The starting design was a helical minibinder of 93 residues, modelled against a largely helical face of an ADP-ribosylglycohydrolase family protein from Desulfovibrio aminophilus. All structures and outcomes described here were computational predictions, and none was tested by experiment.

Target sequence: MYGAIIGDLAGSQYERHNYLSTDFPLLDERSFFTDDTVLTVATAEAMLTDRDFAAAYRKWAGKYPGRGYGPMFRLWAGNPDMGPYGSPGNGAAMRVSPIPFLMRGGGVWDMIVMAGSSAKVTHNSKEGEDCAAYLAMTIWFCLHGEDGLGLWRPLEPVSEL

Starting binder sequence: DKELKKLTDKFLKHLKKVANKKKPTQKDYFNLFFSLYRVIKELDSIKEKQGKDAFKKELNKFFSKVFSDKDFKKLPKELQKFLKDVYDLYANQ

Structure prediction before any mutation:
Amino acid sequence: MYGAIIGDLAGSQYERHNYLSTDFPLLDERSFFTDDTVLTVATAEAMLTDRDFAAAYRKWAGKYPGRGYGPMFRLWAGNPDMGPYGSPGNGAAMRVSPIPFLMRGGGVWDMIVMAGSSAKVTHNSKEGEDCAAYLAMTIWFCLHGEDGLGLWRPLEPVSEL
Amino acid sequence: DKELKKLTDKFLKHLKKVANKKKPTQKDYFNLFFSLYRVIKELDSIKEKQGKDAFKKELNKFFSKVFSDKDFKKLPKELQKFLKDVYDLYANQ
Repeated sequence: MYGAIIGDLAGSQYERHNYLSTDFPLLDERSFFTDDTVLTVATAEAMLTDRDFAAAYRKWAGKYPGRGYGPMFRLWAGNPDMGPYGSPGNGAAMRVSPIPFLMRGGGVWDMIVMAGSSAKVTHNSKEGEDCAAYLAMTIWFCLHGEDGLGLWRPLEPVSEL
Repeated sequence: DKELKKLTDKFLKHLKKVANKKKPTQKDYFNLFFSLYRVIKELDSIKEKQGKDAFKKELNKFFSKVFSDKDFKKLPKELQKFLKDVYDLYANQ
């Protein structure tokens, strides 16, 4: 379950020349990590609680300021009245990994839609949402292999739109 | 309009590949589902810009094309049912 989160932390460790020296989770209080790591944890928390991605991203970014957040994200996170800012970048994809992992036991369509929803709170552009969905699908298919394509669960009703 | 037609053609191309291969690969299914996702997103964009009636009109047009495609009946039965369930999900909203 935590493999994708640990992988993100290990990657940031090499990029920043910082080292996480514990034998346990790399998320201890003395770790240096990027905005991608912080927001990945926020995605995981949202998935495990109420799926309010916007609230989770703002909360976790507030806990760990100065981790390399882009200027539009910082403005959005600090202003609860601000709506999504339509970024076409890949930032939403960089935080998406908990979704295919946590939804591994369900159908692919519900997973894709959830991945898009996590991106939409900031990156509500065609390119930004597609990038997140594409990476989520890549991870999901890697987790399932060729024989894992028993994918066609009945869809849940869409009540929130 | 032109974007939706382009995305529809891509989806039908991937549908044809899955329908006519003896053992479609993981990549073939990936491309099918991702192209479907992009069609649904474009329909959602139409809903935002032109309203619910335009959305329903284009949704019905897209799925009529899918269900009448000669390769649709060649798909695994579970995939045929899945595509019908996706239609029903969005048509009722």

The binder's second helix supplied most of the interface. Its Tyr29, Phe30, Phe33, Phe34 and Tyr37 lay across a hydrophobic surface that included target Trp109, Ile112, Tyr134, Met137, Phe141 and Trp152. Further along, binder Arg38 and Lys41 met the target's acidic pair, Glu129 and Asp130, while binder carboxylates paired with target Lys120 and Lys126. The fourth helix added contacts around target Trp109, Trp152 and Leu155. Each trial modified the best design so far, termed the incumbent, and was compared with it.

## Trial 1: position 37

Scoring of arginine in place of binder Tyr37 put the variant below the incumbent in predicted binding. The tyrosine had rested against target Trp109, Ile112, Asp130 and Ala133. The variant could not be placed reliably, so the arginine's contacts, and the cause of the decline, remained unknown.

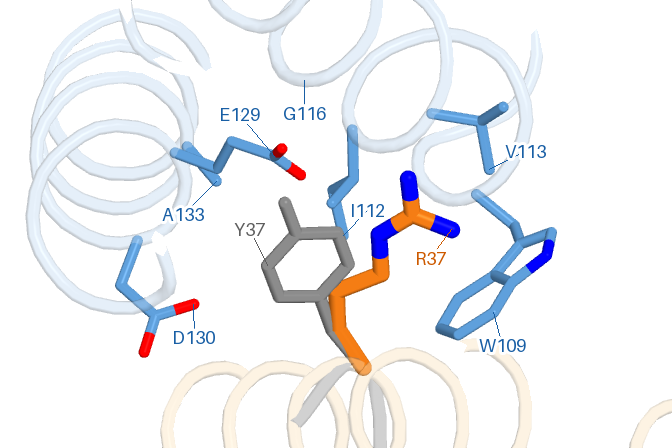
Arginine (orange, new) in place of Tyr37 (gray, old), overlaid on the earlier pose near target Trp109, Ile112 and Asp130 (blue). Here and below, any dashes link polar atoms that lie close in one sampled model; the description keeps to bonds found in a majority of the models.

## Trial 2: position 37

With methionine in place of binder Tyr37, the prediction was worse than for the incumbent. No dependable pose emerged. Methionine is hydrophobic but lacks a ring and a hydrogen-bond donor, which suggested that hydrophobicity alone was insufficient between target Trp109 and Asp130.

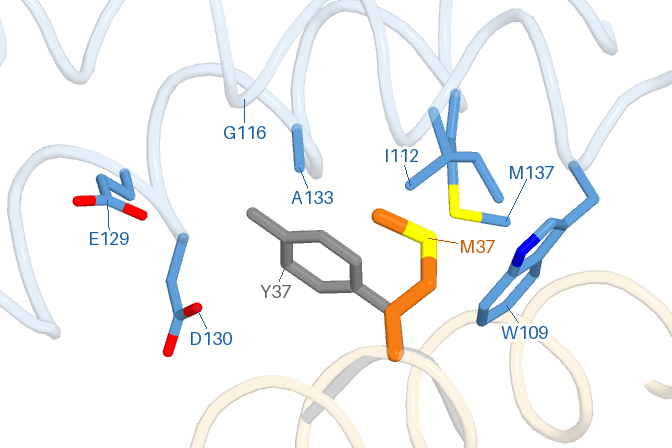
Methionine in place of Tyr37, overlaid on the earlier pose near target Trp109, Ile112 and Ala133.

## Trial 3: positions 26 and 90

A binder with glutamate in place of Gln26 and phenylalanine in place of Tyr90 was predicted to underperform the incumbent. Gln26 had hydrogen-bonded to the backbone of target Phe141 and Gly145, whereas Tyr90 had only grazed target Trp109 and Val113. Glutamate lacks the amide's donor group, a plausible cost, but the pose was uncertain and neither substitution was isolated.

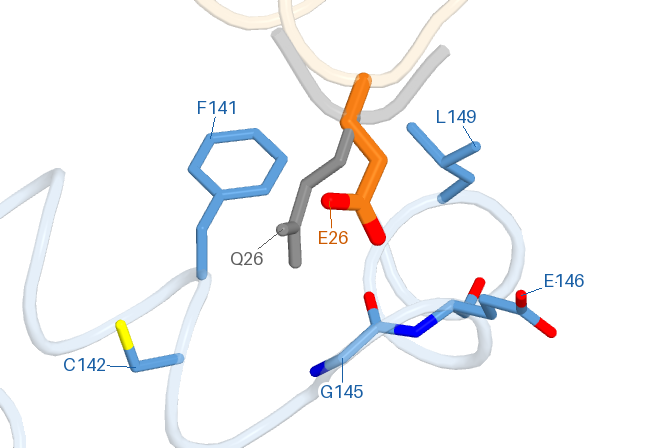
Glutamate in place of Gln26, with target Phe141, Gly145 and Glu146.

## Trial 4: positions 30, 33, 36 and 82

Tryptophan in place of binder Phe33, with tyrosine in place of each of Phe30, Leu36 and Phe82, was computed to rank below the incumbent. The original residues had covered a surface including target Val108, Trp109, Met137, Phe141 and Trp152. Larger, more polar rings may have crowded it, although there was no trustworthy pose to confirm this.

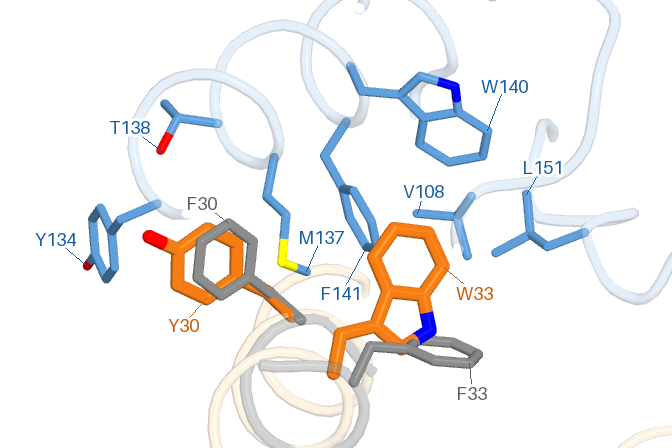
Tryptophan in place of Phe33 and tyrosine in place of Phe30, overlaid on the earlier pose near target Val108, Met137 and Phe141.

## Trial 5: positions 41 and 82

Against the incumbent, arginine in place of binder Lys41 and leucine in place of Phe82 gave a far better prediction. Arginine kept the salt bridges to target Glu129 and Asp130, and lay against target Lys126 instead of hydrogen-bonding to its backbone. Leucine met target Leu155, where phenylalanine had met Trp109 and Trp152.

Binder Val86 now reached target Trp109, although binder Phe33 lost its packing on target Trp152, Glu78 its hydrogen bond to that residue, and Phe34 its contact with target Ala133. The broad guanidinium group may have suited the acidic pair, or the smaller leucine may have let the fourth helix settle. Both substitutions were carried forward.

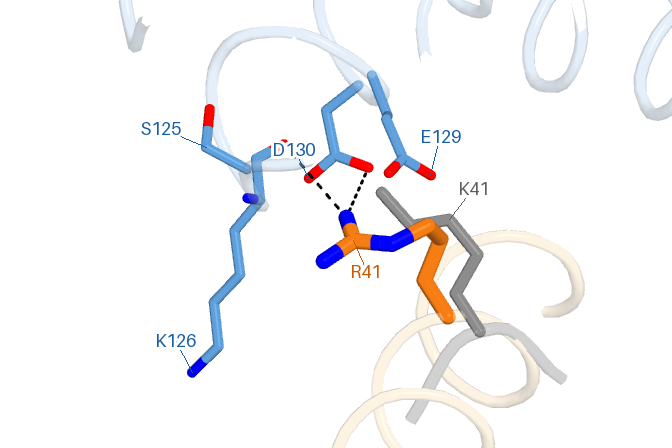
Arginine in place of Lys41, with target Lys126, Glu129 and Asp130.

## Trial 6: position 29

Tryptophan in place of binder Tyr29 was predicted roughly to match the incumbent. The new ring kept target Phe141 and Leu151 and exchanged Leu149 for Trp152, while binder Phe34 and Leu89 picked up target Ala133 and Val158, respectively. The site apparently accepted a larger aromatic group without benefiting, and tyrosine was retained.

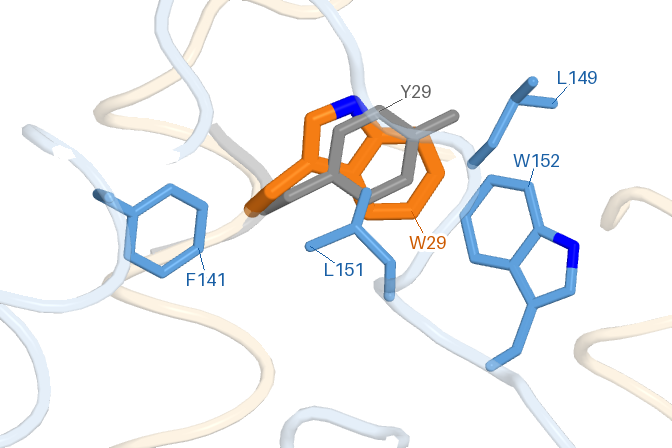
Tryptophan in place of Tyr29, with target Phe141, Leu149, Leu151 and Trp152.

## Trial 7: positions 30 and 93

Modelling put leucine in place of binder Phe30, with methionine in place of Gln93, below the incumbent. Leucine touched the same target residues as the ring had (Tyr134, Met137, Thr138 and Phe141), and position 93 lost only a marginal contact. Binder Phe33 and Tyr90 gained contacts, while Arg41 stopped packing against target Glu129. These mixed changes did not clearly explain the result.

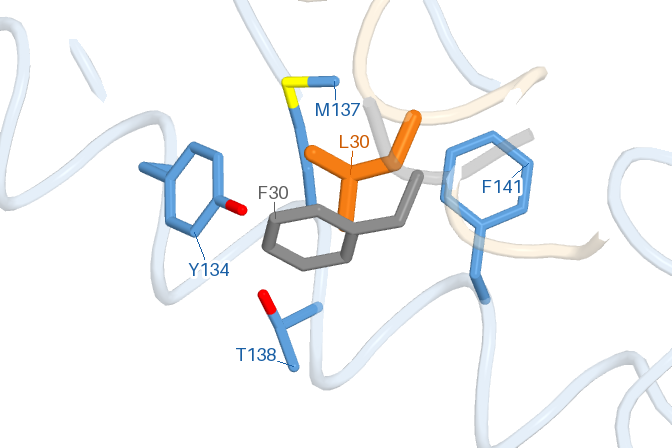
Leucine in place of Phe30, with target Tyr134, Met137, Thr138 and Phe141.

## Trial 8: positions 41 and 93

With asparagine in place of binder Arg41 and valine in place of Gln93, predicted binding was worse than the incumbent's. The short, neutral asparagine scarcely reached target Lys126, Glu129 and Asp130, and valine made no stable contact. Loss of the arginine's salt bridges was the likelier cause, though it was not tested alone.

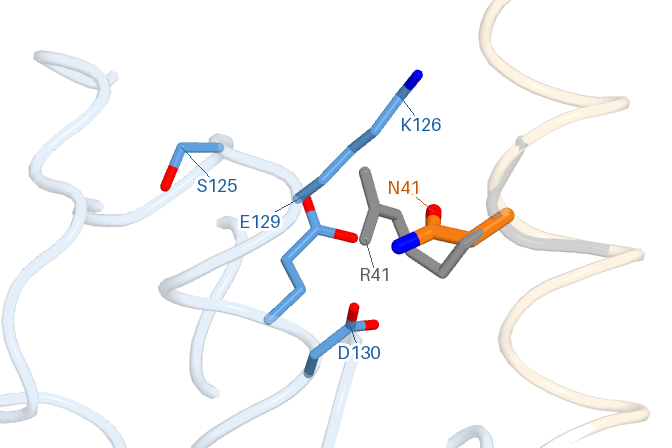
Asparagine in place of Arg41, with target Lys126, Glu129 and Asp130.

## Trial 9: positions 34 and 37

The pairing of aspartate in place of binder Phe34 and asparagine in place of Tyr37 was predicted to underperform the incumbent by a wide margin. The rings had together covered target Trp109, Ile112, Asp130, Ala133, Tyr134 and Met137. The binder now adopted a different pose, in which neither new residue held a contact. Lost packing, and a carboxylate facing target Asp130, probably disfavored the original arrangement.

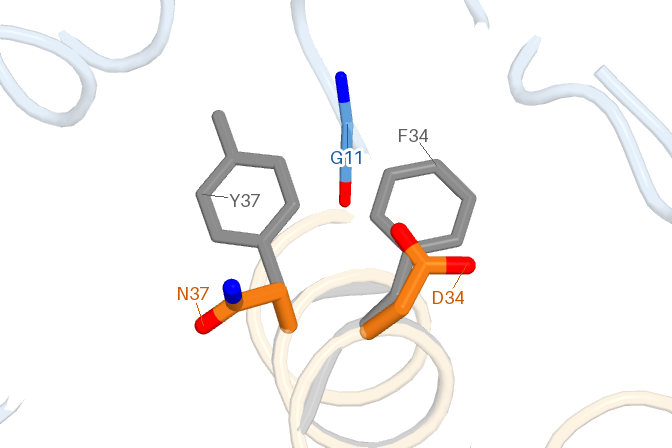
Asparagine in place of Tyr37 and aspartate in place of Phe34, with the old binder overlaid on the new pose and target Gly11 drawn.

## Trial 10: positions 34 and 41

Scoring of valine in place of binder Phe34 and histidine in place of Arg41 left the variant far below the incumbent in predicted binding. Its position on the target was unresolved. Valine may have been too small to cover target Tyr134 and Met137, and histidine, being mostly neutral, was unlikely to replace the arginine's salt bridges.

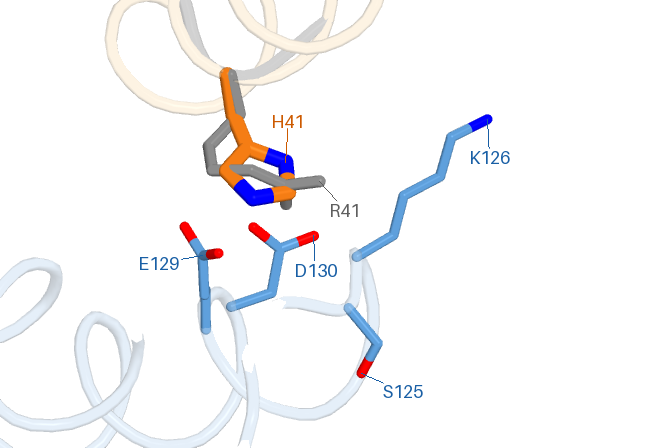
Histidine in place of Arg41, overlaid on the earlier pose near target Glu129 and Asp130.

## Trial 11: positions 29 and 33

Relative to the incumbent, histidine in place of binder Tyr29 and asparagine in place of Phe33 were computed to be far worse. Tyr29 had lain against target Phe141, Leu149 and Leu151, and Phe33 against target Val108 and Leu151. No reliable pose was found; smaller, polar side chains presumably suited this nonpolar patch poorly.

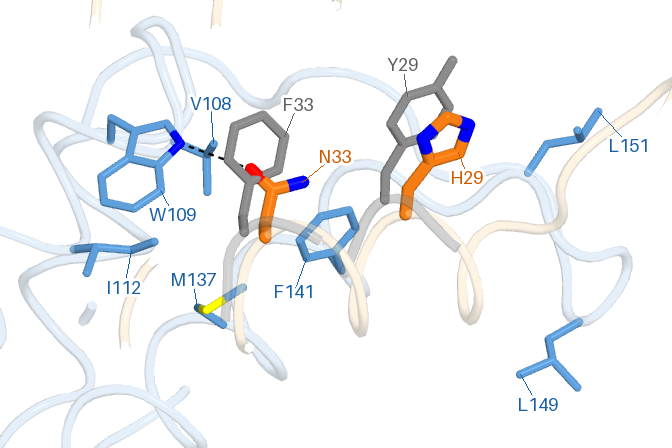
Asparagine in place of Phe33 and histidine in place of Tyr29, with target Val108, Phe141 and Leu151.

## Trial 12: positions 37, 40, 71 and 88

A binder with arginine in place of Tyr37, methionine in place of Ile40, asparagine in place of Asp71 and lysine in place of Asp88 was predicted to outperform the incumbent. Arg37 preserved the packing against target Trp109, Ile112 and Ala133 and added a salt bridge to Asp130. Met40 lay on target Trp109 as isoleucine had, and positions 71 and 88 had no lasting contact before or after. Binder Arg41 gained a hydrogen bond to the backbone of target Asn124 and contact with Ser125, while binder Glu42 lost its salt bridge to target Lys126.

Arginine's aliphatic stem and charged tip seemed suited to this border between hydrophobic and acidic surfaces. It had fared worse alone in the starting design, however, so any benefit probably depended on other substitutions. All four were carried forward.

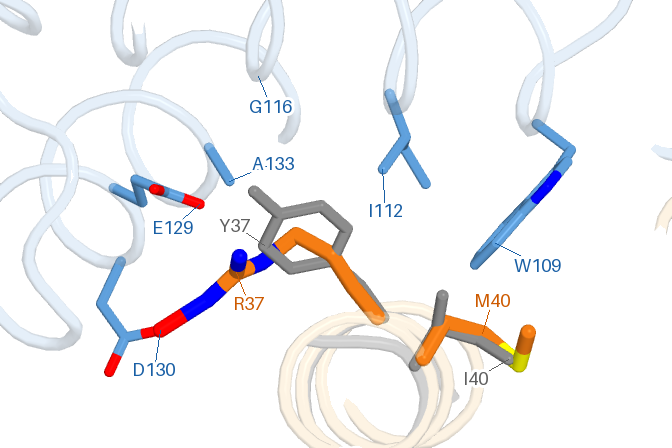
Arginine in place of Tyr37 and methionine in place of Ile40, with target Trp109, Ile112 and Asp130.

## Trial 13: position 79

Asparagine in place of binder Leu79 was modelled as ranking below the incumbent. Leucine had rested on target Trp152, which asparagine only brushed. A polar amide was probably a poorer partner for the indole ring.

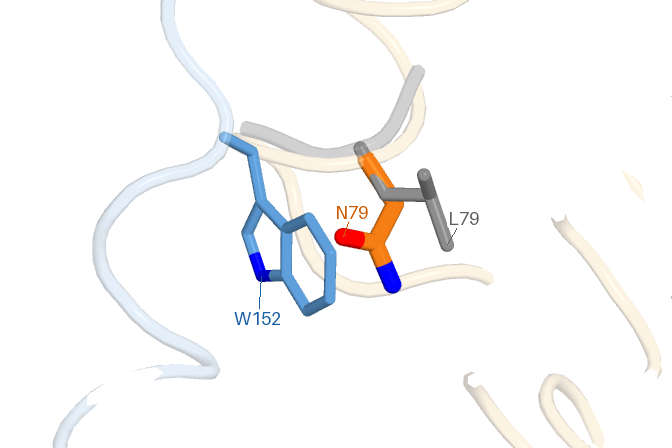
Asparagine in place of Leu79, with target Trp152.

## Trial 14: position 89

With glutamine in place of binder Leu89, the prediction was far better than for the incumbent. Packing against target Leu155 gave way to glancing contact with target Trp109 and Asp110. A polar residue may have suited this edge of the interface, but the contacts did not account for so large a gain. The substitution was carried forward.

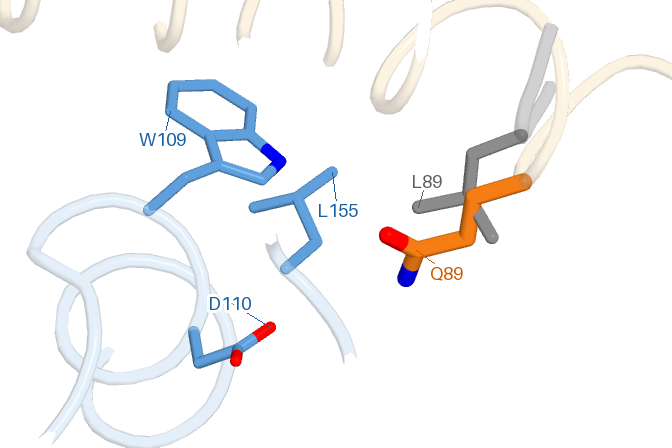
Glutamine in place of Leu89, with target Trp109, Asp110 and Leu155.

## Trial 15: positions 38, 78, 85 and 86

The set of lysine in place of binder Arg38, serine in place of Glu78, arginine in place of Asp85 and alanine in place of Val86 was predicted to underperform the incumbent. Lys38 lost the salt bridge to target Asp130, and Ala86 kept little contact with target Trp109. Ser78 traded packing on target Trp152 for a hydrogen bond, and Arg85 newly engaged target Asp110 and Pro154. The losses perhaps outweighed these gains, despite added packing by binder Tyr29 and Leu82.

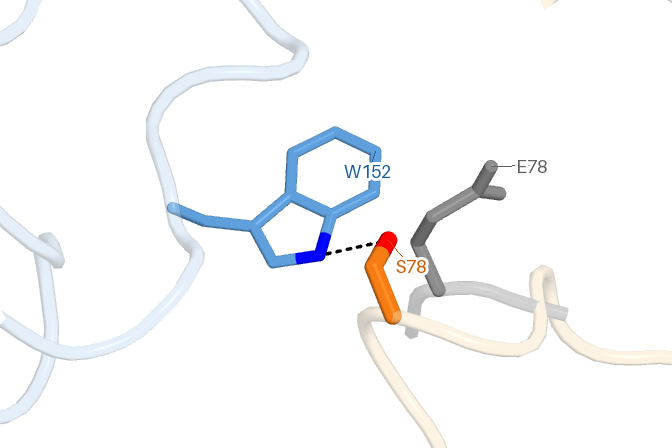
Serine in place of Glu78, with target Trp152.

## Trial 16: positions 29 and 34

Modelling ranked methionine in place of binder Tyr29, with tryptophan in place of Phe34, below the incumbent. Both positions kept their partners, and Met29 added target Gly148. However, binder Glu3 lost its salt bridge to target Lys126, binder Arg38 came close to that lysine's like charge, and binder Arg41 left target Ser125. The cost may therefore have been indirect.

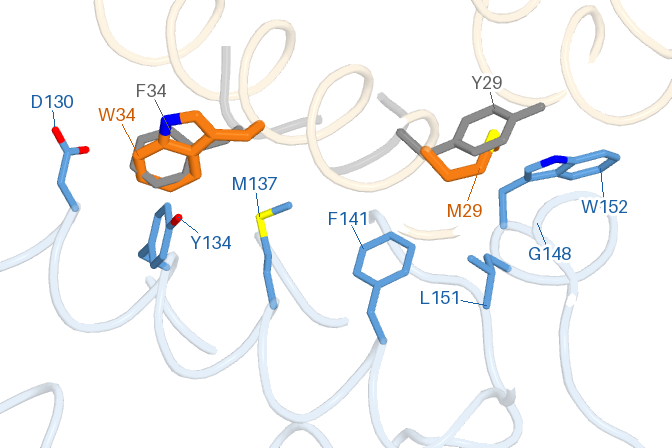
Tryptophan in place of Phe34 and methionine in place of Tyr29, with target Tyr134, Met137, Phe141 and Trp152.

## Trial 17: positions 34 and 37

Against the incumbent, methionine in place of binder Phe34 and asparagine in place of Arg37 gave a far worse prediction. Position 34 lost target Tyr134, and position 37 lost target Ala133 and the salt bridge to Asp130. The pose shifted: binder Phe33 gained target Met137, but binder Gln26 and Arg41 each lost a hydrogen bond to the target backbone. The original pair may thus have helped to position the whole helix.

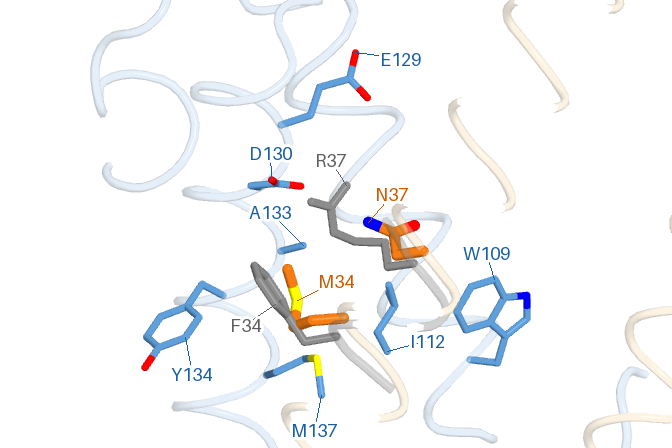
Asparagine in place of Arg37 and methionine in place of Phe34, with target Trp109, Asp130 and Tyr134.

## Trial 18: positions 30 and 33

Leucine in place of binder Phe30, with lysine in place of Phe33, was predicted to underperform the incumbent greatly. Phe30 had covered target Tyr134, Met137 and Phe141, and Phe33 target Val108 and Ile112. The variant had no convincing pose. Burying a charge against these aliphatic residues was a likely penalty, although leucine may also have contributed.

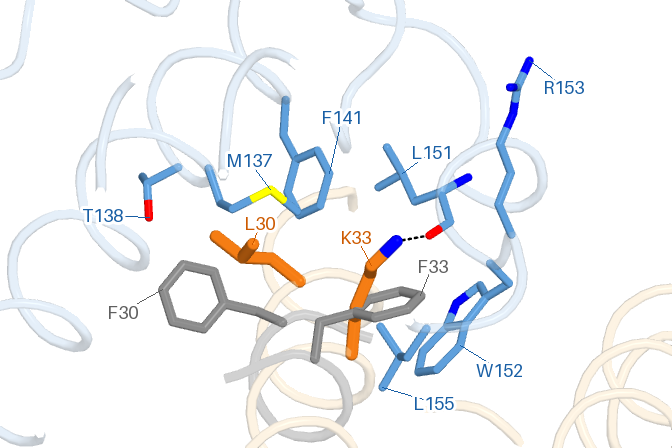
Lysine in place of Phe33 and leucine in place of Phe30, with target Met137, Phe141 and Trp152.

## The final design and the target's preferences

The best design came from trial 14 and was predicted to be far better than the start. It carried the new residues Arg37, Met40, Arg41, Asn71, Leu82, Lys88 and Gln89, and its interface was modelled with confidence.

Final binder sequence: DKELKKLTDKFLKHLKKVANKKKPTQKDYFNLFFSLRRVMRELDSIKEKQGKDAFKKELNKFFSKVFSDKNFKKLPKELQKLLKDVYKQYANQ

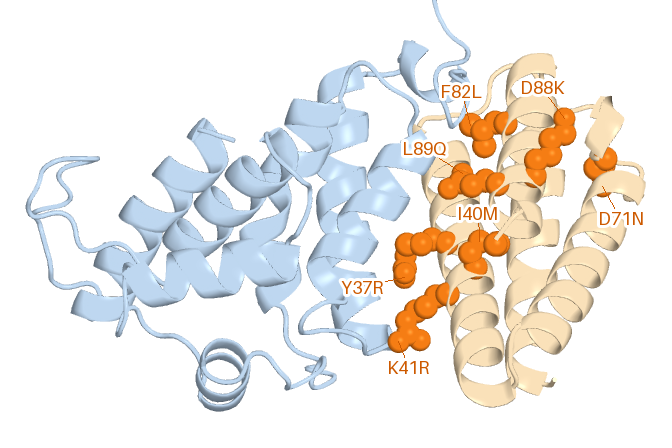
The final complex, with the target pale blue, the binder pale orange and side chains that differ from the start as orange spheres.

The predictions favored a binder helix with an aromatic stretch followed by a basic one. Binder Phe30, Phe33 and Phe34, with tyrosine or tryptophan at position 29, covered the target's hydrophobic surface around Val108, Met137 and Phe141. Long cationic side chains at binder positions 37, 38 and 41 engaged target Glu129 and Asp130, although arginine at 37 was favored only alongside other substitutions. Binder Gln26 hydrogen-bonded to the target backbone at one end, and binder Glu3 and Asp44 paired with target Lys126 and Lys120 at the other. Nonpolar residues at binder positions 36, 40 and 86 lay against target Trp109, leucine was preferred to asparagine at 79, and glutamine to leucine at 89.

The predictions most strongly disfavored combinations that put small, polar or charged residues at binder positions 33 or 34. Variants that shortened the side chain at 37 or 41 also fell behind, and enlarging the aromatic rings brought no predicted gain.